Nanobody substitutions against an actinomycete N-acetyltransferase

The target was an N-acetyltransferase from Actinomycetes, possibly a single domain of a larger protein. The site combined acidic and polar residues on helices with aromatic side chains on neighbouring loops and strands. The binder was a 119-residue nanobody, with three variable loops (CDR1 to CDR3) on a supporting framework. All the structures and binding outcomes described here came from computation, and none was measured.

Target sequence: MCADPAGADLSVVGEVEALPVEIEPADFVPADFVPADFVVPGPPTFVFGGVTMRLAPLGPAHCESDLAAWTTSIEHIRSTPGFPWHGWPPADGTFTVAENLADMRMHAEHFFTRVGFTWTVLVDGEDASWRVVGCVYVYPDADPEYDAYVRTWVTGEYGALDVQLREAVVDWLAREWPFRAGRYDSSD

Starting nanobody: QVKLEESGGGLVQAGRSLRLSCAASEHTFSRLTLGWFRQAPGKERESVAVIFASSGSTSYADSVKGRFTISRDNAKKTLYLQMNSLKPEDTAVYYCAASLAPHVPLLSWGQGTQVTVSS

Modelled complex:
């Protein structure tokens, strides 16, 4: 079961009470991904030809909209550079709400413990509503030549913006993050 | 670094079975998303099977569904791939891999184990 996205803004606020009390730093950290004194910058809002895409740290409050976003765009995402990855998204879209919630909680824990950073991509509606239209992943690369591995996807509805989002994220990371070299959207 | 070592490959007749193993030396093995990839000569590497850290769910490439089974034994820090009803098209080097999550980059690869399926 996902958190109640209509009544709660739990996962995206700076208040840590939305995270389980038992969340601990991961016992496994392959290397310090970012310096201890690095302050994760607030994500930018991107505007592309009249579409405003707002990034937020991915968390449980996004679960139902995130599930709807990728299950309605499976073929588009699977054709996006770097996807499918480890079989995700599954071609038959068989994730339950509970399975997607487990992913949301894991990404939020990673963000909190600084082992990897995931942002949901949001567009706002007429009545202060929002919906998920993509995702941005910034994680350590196993190849020591690279500081970070970056992937992005959007829904099929916003497929014309795949490249623009990726390039905007690349520019943002180059300007505001401590990475010398990033590996972006390549197939492995 | 997560250290991964594959074993169990070999030459096998079509229709037979093999079980691949991947030993890990990582204390937090149970928190990793683990997978098997394969690469045939002249082809791109492809994902074969994944077991997700978040849910314990599994996912399979269409070409292996119903024939291959991924599993893990957290106490032994070992990932397995049971490959039944093998076909010549399954001939490849098989790699185990670990990552923090599905759809994020791999932390580590093994050296690979060759599987050759003869007619």
């Amino acid at each position: 079961m996902c958190a109640d996205p209509a009544g709660a803004d739990l996962s995206v606020v700076g208040e840590v009470e939305a995270l389980p009390v038992e969340i601990e730093p991961a016992d496994f950290v392959p290397a310090d991904f970012v310096p201890a004194d690095f302050v994760v910058p607030g994500p930018p809002t991107f505007v592309f030809g009249g579409v405003t895409m707002r990034l937020a740290p991915l968390g449980p409050a996004h679960c139902e909209s995130d599930l709807a976003a990728w299950t309605t765009s499976i073929e588009h995402i699977r054709s996006t550079p770097g996807f499918p990855w480890h079989g995700w998204p599954p071609a038959d879209g068989t994730f339950t709400v509970a399975e997607n919630l487990a992913d949301m909680r894991m990404h939020a824990e990673h963000f909190f413990t600084r082992v990897g950073f995931t942002w949901t991509v949001l567009v706002d509606g007429e009545d202060a509503s929002w919906r998920v239209v993509g995702c941005v992943y910034v994680y350590p690369d196993a190849d020591p030549e690279y500081d970070a591995y970056v992937r992005t996807w959007v829904t099929g509805e916003y497929g014309a913006l795949d490249v623009q989002l990726r390039e905007a994220v690349v520019d943002w990371l180059a300007r505001e993050w401590p990475f010398r070299a990033g590996r972006y959207d390549s197939s492995d | 670094q997560v250290k991964l070592e594959e074993s169990g490959g070999g030459l096998v007749q079509a229709g037979r079975s093999l079980r691949l193993s991947c030993a890990a030396s990582e204390h937090t093995f149970s928190r990793l998303t683990l997978g098997w990839f394969r690469q045939a000569p002249g082809k791109e590497r492809e994902s074969v099977a994944v077991i997700f850290a978040s849910s314990g769910s599994t996912s399979y490439a269409d070409s292996v569904k119903g024939r291959f089974t991924i599993s893990r034994d957290n106490a032994k820090k070992t990932l397995y791939l049971q490959m039944n009803s093998l076909k010549p098209e399954d001939t490849a080097v098989y790699y185990c891999a670990a990552s923090l999550a599905p759809h994020v980059p791999l932390l580590s690869w093994g050296q690979g184990t060759q599987v050759t399926v003869s007619s």

Residues are numbered sequentially along each chain, not by an antibody scheme. At the start, the binder's CDR1 lay against target Asp27 and Phe28, its CDR2 met the helix bearing Glu99 and Asp103, and its CDR3 reached Trp85, Trp88 and several tyrosines. Each design made one substitution in the incumbent, the best design up to that point, and was compared with it.

Design 1. Ser55Thr changed a CDR2 serine that rested against target Glu99. With this substitution, the binder's predicted hold on the target loosened. The variant had no reliable pose, so its contacts could not be read. Threonine keeps the hydroxyl but adds a methyl group close to the backbone, which may have been awkward in this part of the loop.

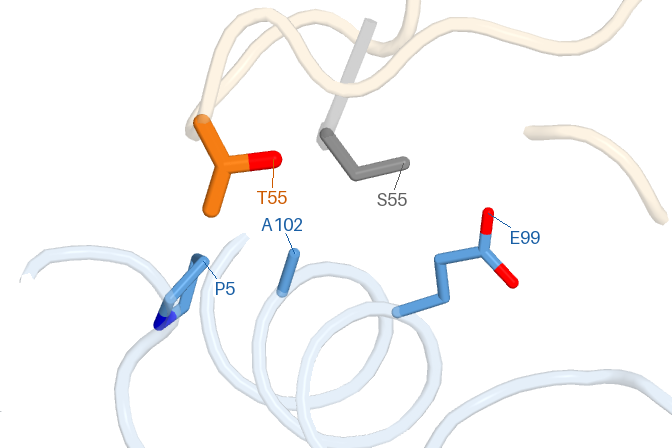
Ser55Thr near target Pro5, Glu99 and Ala102, with the old side chain in gray, the new one in orange and target residues in blue. Dashes in these pictures mark polar contacts in a single prediction; some don't hold up in repeat predictions, and the text doesn't count them.

Design 2. Ser54Ile replaced a CDR2 serine that sat against target Ala102, Asp103 and Met106 and made a hydrogen bond to Asp103. The variant was expected to bind more weakly than the incumbent, and it could not be placed with confidence. Isoleucine is larger and has no hydroxyl, so it probably crowded the helix while depriving the aspartate of a partner.

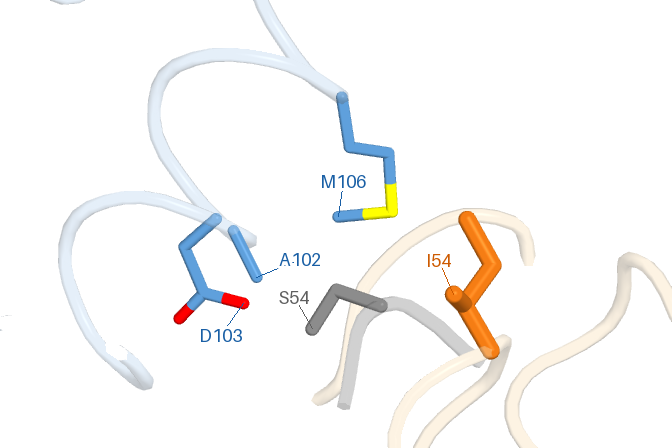
Ser54Ile, with the variant laid onto the earlier design's pose, beside target Ala102, Asp103 and Met106.

Design 3. His103Phe altered a CDR3 histidine that lay against target Trp88 and Tyr137. The computed verdict was detrimental, and no dependable pose emerged. Phenylalanine might seem a natural match for aromatic neighbours, but it lacks histidine's ring nitrogens. The result suggested that this position needed polar groups as well as a surface for packing.

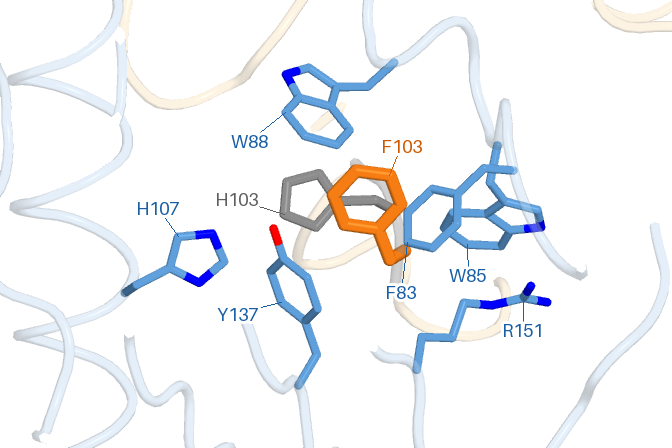
His103Phe among target Phe83, Trp85, Trp88, His107, Tyr137 and Arg151.

Design 4. Ser54Lys put a long, positively charged side chain in place of the serine that bonded to target Asp103. The modelled grip weakened, and the binder's position was uncertain. Lysine could in principle pair with the aspartate, but opposite charges help only when the geometry lets them meet. Taken with the isoleucine result, this pointed to a space suited to a short polar residue.

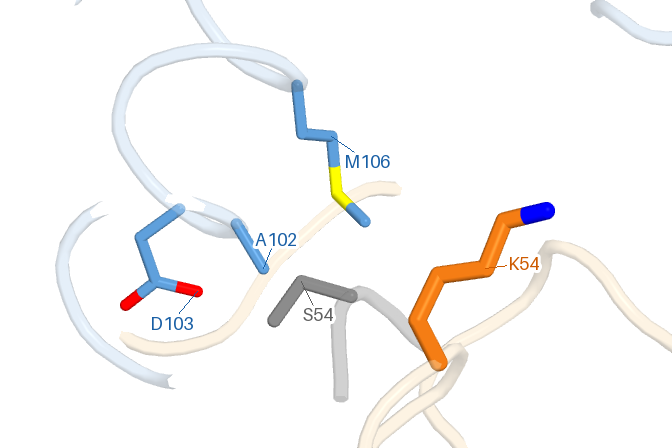
Ser54Lys beside target Ala102, Asp103 and Met106.

Design 5. Ser57Pro removed a CDR2 serine that touched target Glu99 and made a hydrogen bond to it. Predicted binding was about level with the incumbent's, and the starting design stayed in place. The proline lay against target Phe95 and Glu99, while binder Ser55 took up a hydrogen bond to Glu99. Binder Ser54 lost its packing on the helix, and binder Glu26 came close to the similarly charged target Asp27. These gains and losses may have roughly cancelled.

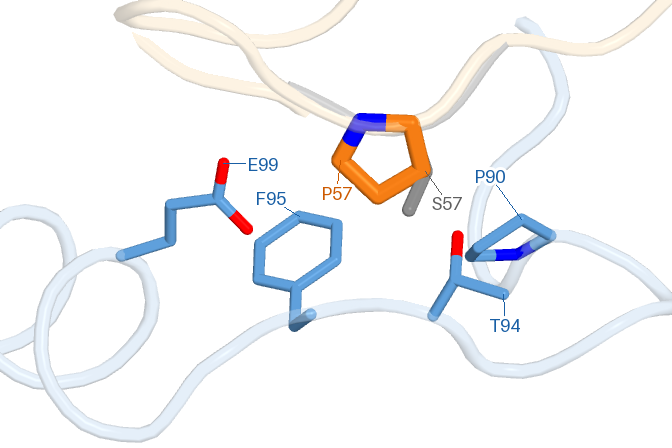
Ser57Pro, with the old binder laid onto the new pose, near target Pro90, Thr94, Phe95 and Glu99.

Design 6. Ser99Asn lengthened a CDR3 residue that only grazed target His86. The model judged it beneficial, and this design became the incumbent. The asparagine formed a hydrogen bond to His86, and binder His103 gained a hydrogen bond to target Trp88 and contact with target Asp103. The amide probably spanned a gap that serine was too short to bridge, and may also have helped settle the rest of the loop.

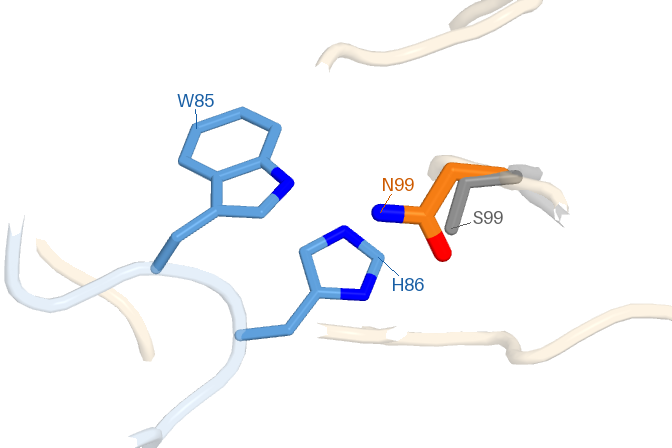
Ser99Asn beside target Trp85 and His86.

Design 7. Leu100Asp exchanged a CDR3 leucine that nestled against target Phe28 and Tyr139. The predicted hold became much looser, with no trustworthy pose. Aspartate offers little nonpolar surface to aromatic rings, and stripping water from its charge is costly. Both effects probably counted against it in this hydrophobic patch.

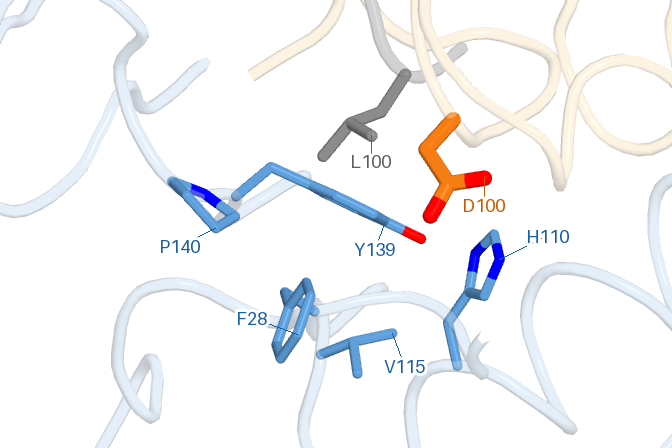
Leu100Asp among target Phe28, His110, Val115, Tyr139 and Pro140.

Design 8. Thr33Ile changed a CDR1 threonine that had no consistent contact with the target. The variant was expected to bind far more weakly than the incumbent, and its placement was unresolved. The contacts did not explain this. One possibility was that the small, polar threonine supported the shape of the binder's own loops.

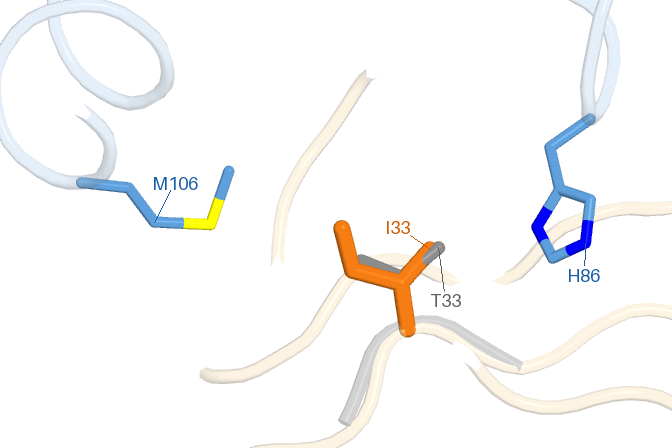
Thr33Ile, with the variant laid onto the earlier design's pose, near target His86 and Met106.

Design 9. Thr33His placed a polar ring at the same position, where threonine stood clear of any steady target contact. The computed effect was detrimental, though less so than with isoleucine, and again there was no reliable pose. Both replacements were larger than threonine, so limited room was a plausible shared cause. A residue could evidently matter without a lasting contact of its own.

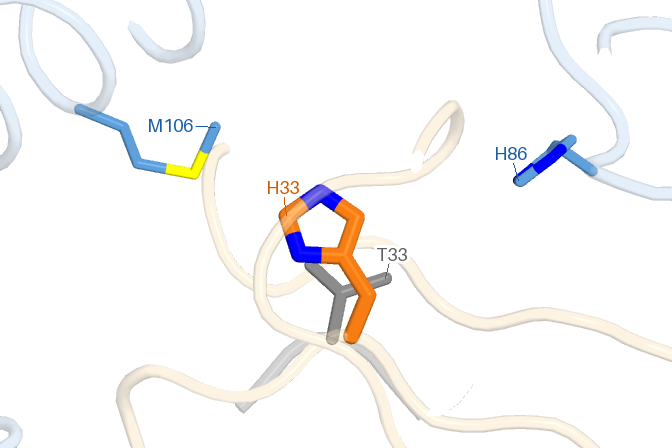
Thr33His near target His86 and Met106.

Design 10. Leu100Glu tried a longer acidic side chain in place of the leucine lying on target Phe28 and Tyr139. In the model, the binder's hold slackened greatly and no convincing pose was found. The extra methylene did not rescue what aspartate had lost. That made charge in a nonpolar patch a likelier explanation than insufficient reach.

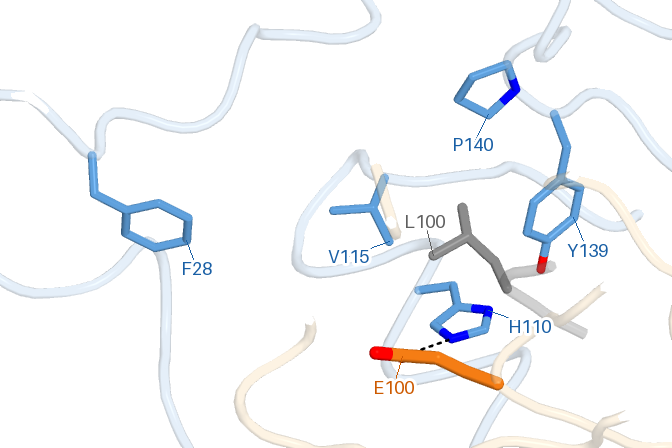
Leu100Glu among target Phe28, His110, Val115, Tyr139 and Pro140.

Design 11. Pro105Tyr replaced a CDR3 proline that rested on target Tyr149. Weaker binding than the incumbent's was predicted, and the variant could not be positioned reliably. Proline both provides a compact nonpolar surface and restricts the backbone. Tyrosine could still offer packing, but it probably fitted less well and left the loop freer to move.

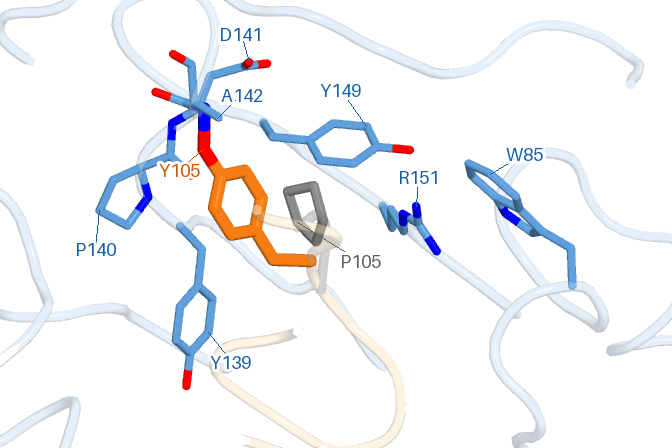
Pro105Tyr near target Trp85, Tyr139, Pro140, Asp141, Ala142, Tyr149 and Arg151.

Design 12. Arg31Leu changed a CDR1 arginine that, in the incumbent, lay on target Phe28 and formed a salt bridge with target Glu109. The computed verdict was strongly detrimental, with no credible pose. Leucine could supply nonpolar contact but could not pair with a glutamate. Arginine's combination of a long stem and a charged tip was probably what suited this spot.

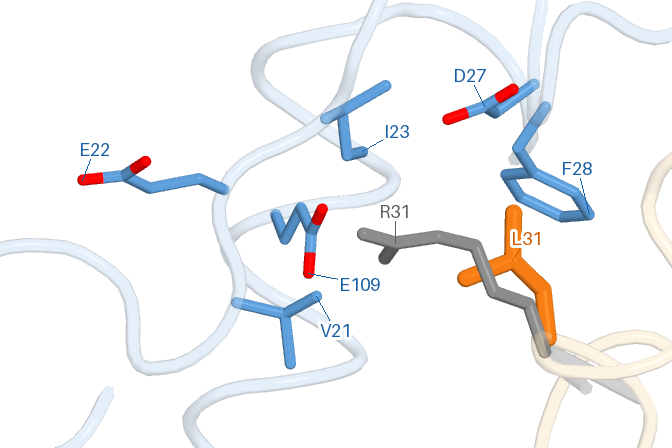
Arg31Leu, with the variant laid onto the earlier design's pose, near target Val21, Glu22, Ile23, Asp27, Phe28 and Glu109.

Design 13. Pro102Ala substituted a CDR3 proline that leaned on target Trp88. The predicted hold tightened greatly, and the design became the incumbent, carrying Ser99Asn with it. The alanine only brushed target His86 and Trp88, and binder His103 lost its contact with target Asp103, so added contacts did not account for the gain. Removing the proline ring may have relieved strain or let the backbone adopt a better shape.

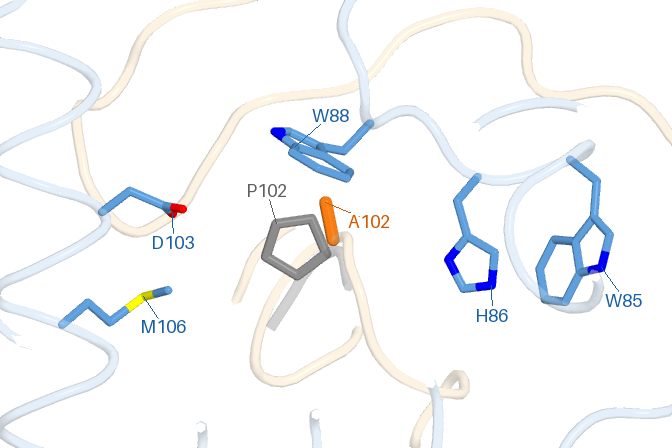
Pro102Ala near target Trp85, His86, Trp88, Asp103 and Met106.

Design 14. His103Arg changed the CDR3 histidine, which by then touched target Trp88, His107 and Tyr137, bonded to His107 and made a backbone hydrogen bond with target Arg151. The variant was expected to bind far more strongly than the incumbent, and it took over that role. The arginine kept the packing on Trp88 and Tyr137 and the backbone bond. It gave up the His107 contacts but formed salt bridges with target Asp66 and Asp103 and a hydrogen bond to target Asn100. Binder Arg45, in the framework, also gained contact with target Trp85. The likely explanation was an acidic pocket with aromatic walls, which arginine could satisfy fully, histidine partly and phenylalanine poorly.

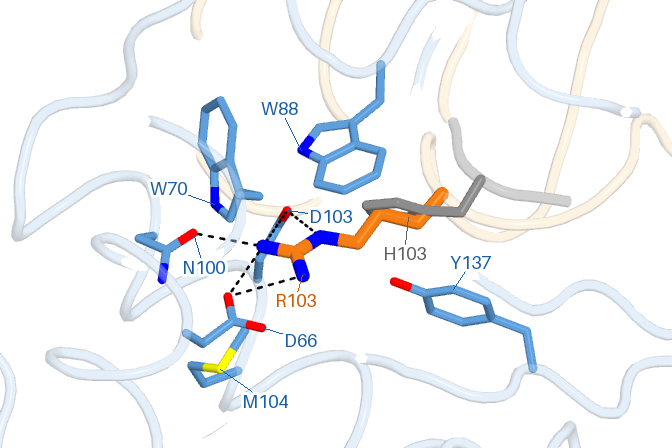
His103Arg among target Asp66, Trp70, Trp88, Asn100, Asp103, Met104 and Tyr137.

Design 15. Val104Pro replaced a CDR3 valine that lay against target Tyr137 and Tyr139 and made a backbone hydrogen bond with target Arg151. The model rated it highly detrimental and gave no dependable pose. Proline has no backbone amide hydrogen and allows few backbone angles. It may have disturbed the bond to Arg151 or displaced the neighbouring binder Arg103.

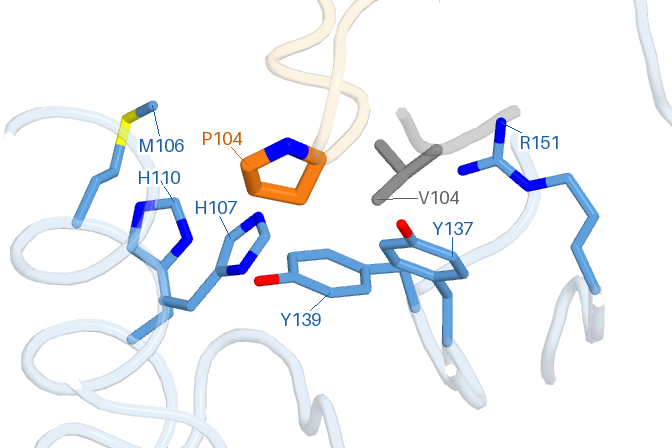
Val104Pro near target Met106, His107, His110, Tyr137, Tyr139 and Arg151.

Design 16. Pro105Asn put a polar residue in place of the proline, which now rested on both target Tyr149 and Arg151. The predicted hold loosened sharply. The pose shifted, and the asparagine lay against target Trp85 instead. Binder Arg31 lost contact with target Phe28, binder Arg45 left Trp85, and binder Ser59 lost its hydrogen bond to the backbone of target Ala91. As with tyrosine, losing proline's rigidity and compact fit was the likely cause, here with effects well beyond CDR3.

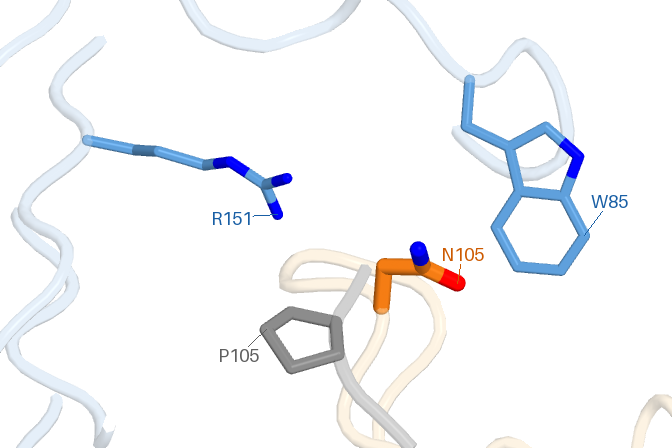
Pro105Asn, with the old binder laid onto the new pose, near target Trp85 and Arg151.

Design 17. Ala101Val enlarged a CDR3 alanine that made only glancing contact with target Met106, His107 and His110. The variant was expected to bind much more weakly than the incumbent. Yet the valine packed against all of these residues and target Tyr139, and binder Leu106 gained contact with target His86. The contacts alone did not explain the loss. The branched side chain may have been squeezed into a space sized for alanine, since closer contact can also mean crowding.

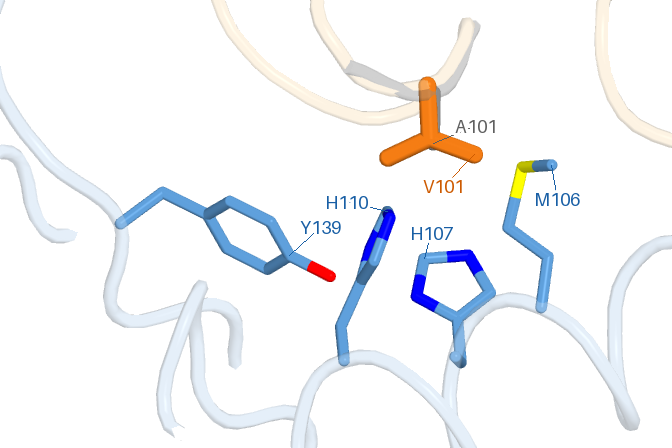
Ala101Val beside target Met106, His107, His110 and Tyr139.

The best design overall was design 14, which carried Ser99Asn, Pro102Ala and His103Arg, all in CDR3. It was predicted to bind far better than the starting nanobody, and its modelled interface was a confident one. The Asn99 hydrogen bond seen in design 6 was not among its main contacts, so that explanation remained tentative.

Final nanobody: QVKLEESGGGLVQAGRSLRLSCAASEHTFSRLTLGWFRQAPGKERESVAVIFASSGSTSYADSVKGRFTISRDNAKKTLYLQMNSLKPEDTAVYYCAANLAARVPLLSWGQGTQVTVSS

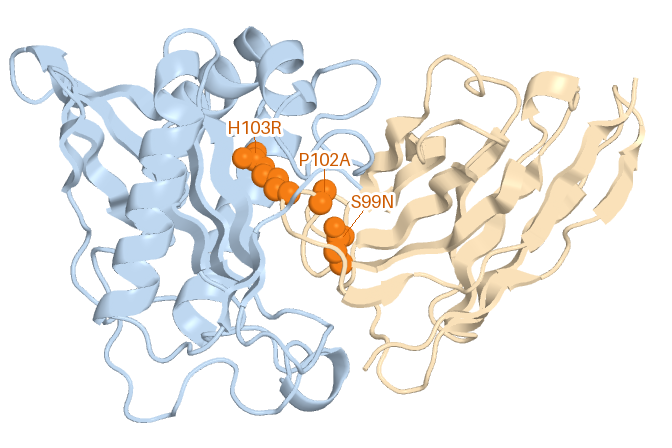
The whole final complex, with the target in pale blue, the binder in pale orange and the side chains that differ from the start as orange spheres.

The predictions favored a binder whose CDR3 carried much of the interface. They preferred arginine at binder position 103, reaching past target Trp88 and Tyr137 to Asp66 and Asp103. Around it they favored asparagine at binder position 99, alanine at 101 and 102, nonpolar leucine at 100 and valine at 104 against the target's aromatic rings, and proline at 105 against target Tyr149. Outside CDR3, they favored keeping binder Arg31 opposite target Glu109, the small Thr33, and serines at 54 and 55 against the acidic helix, while position 57 tolerated proline. The changes to avoid, by the same predictions, were acidic residues at binder position 100, extra bulk at 33, 54, 55 or 101, nonpolar replacements at 31 or 103, proline at 102 or 104, and loss of the proline at 105.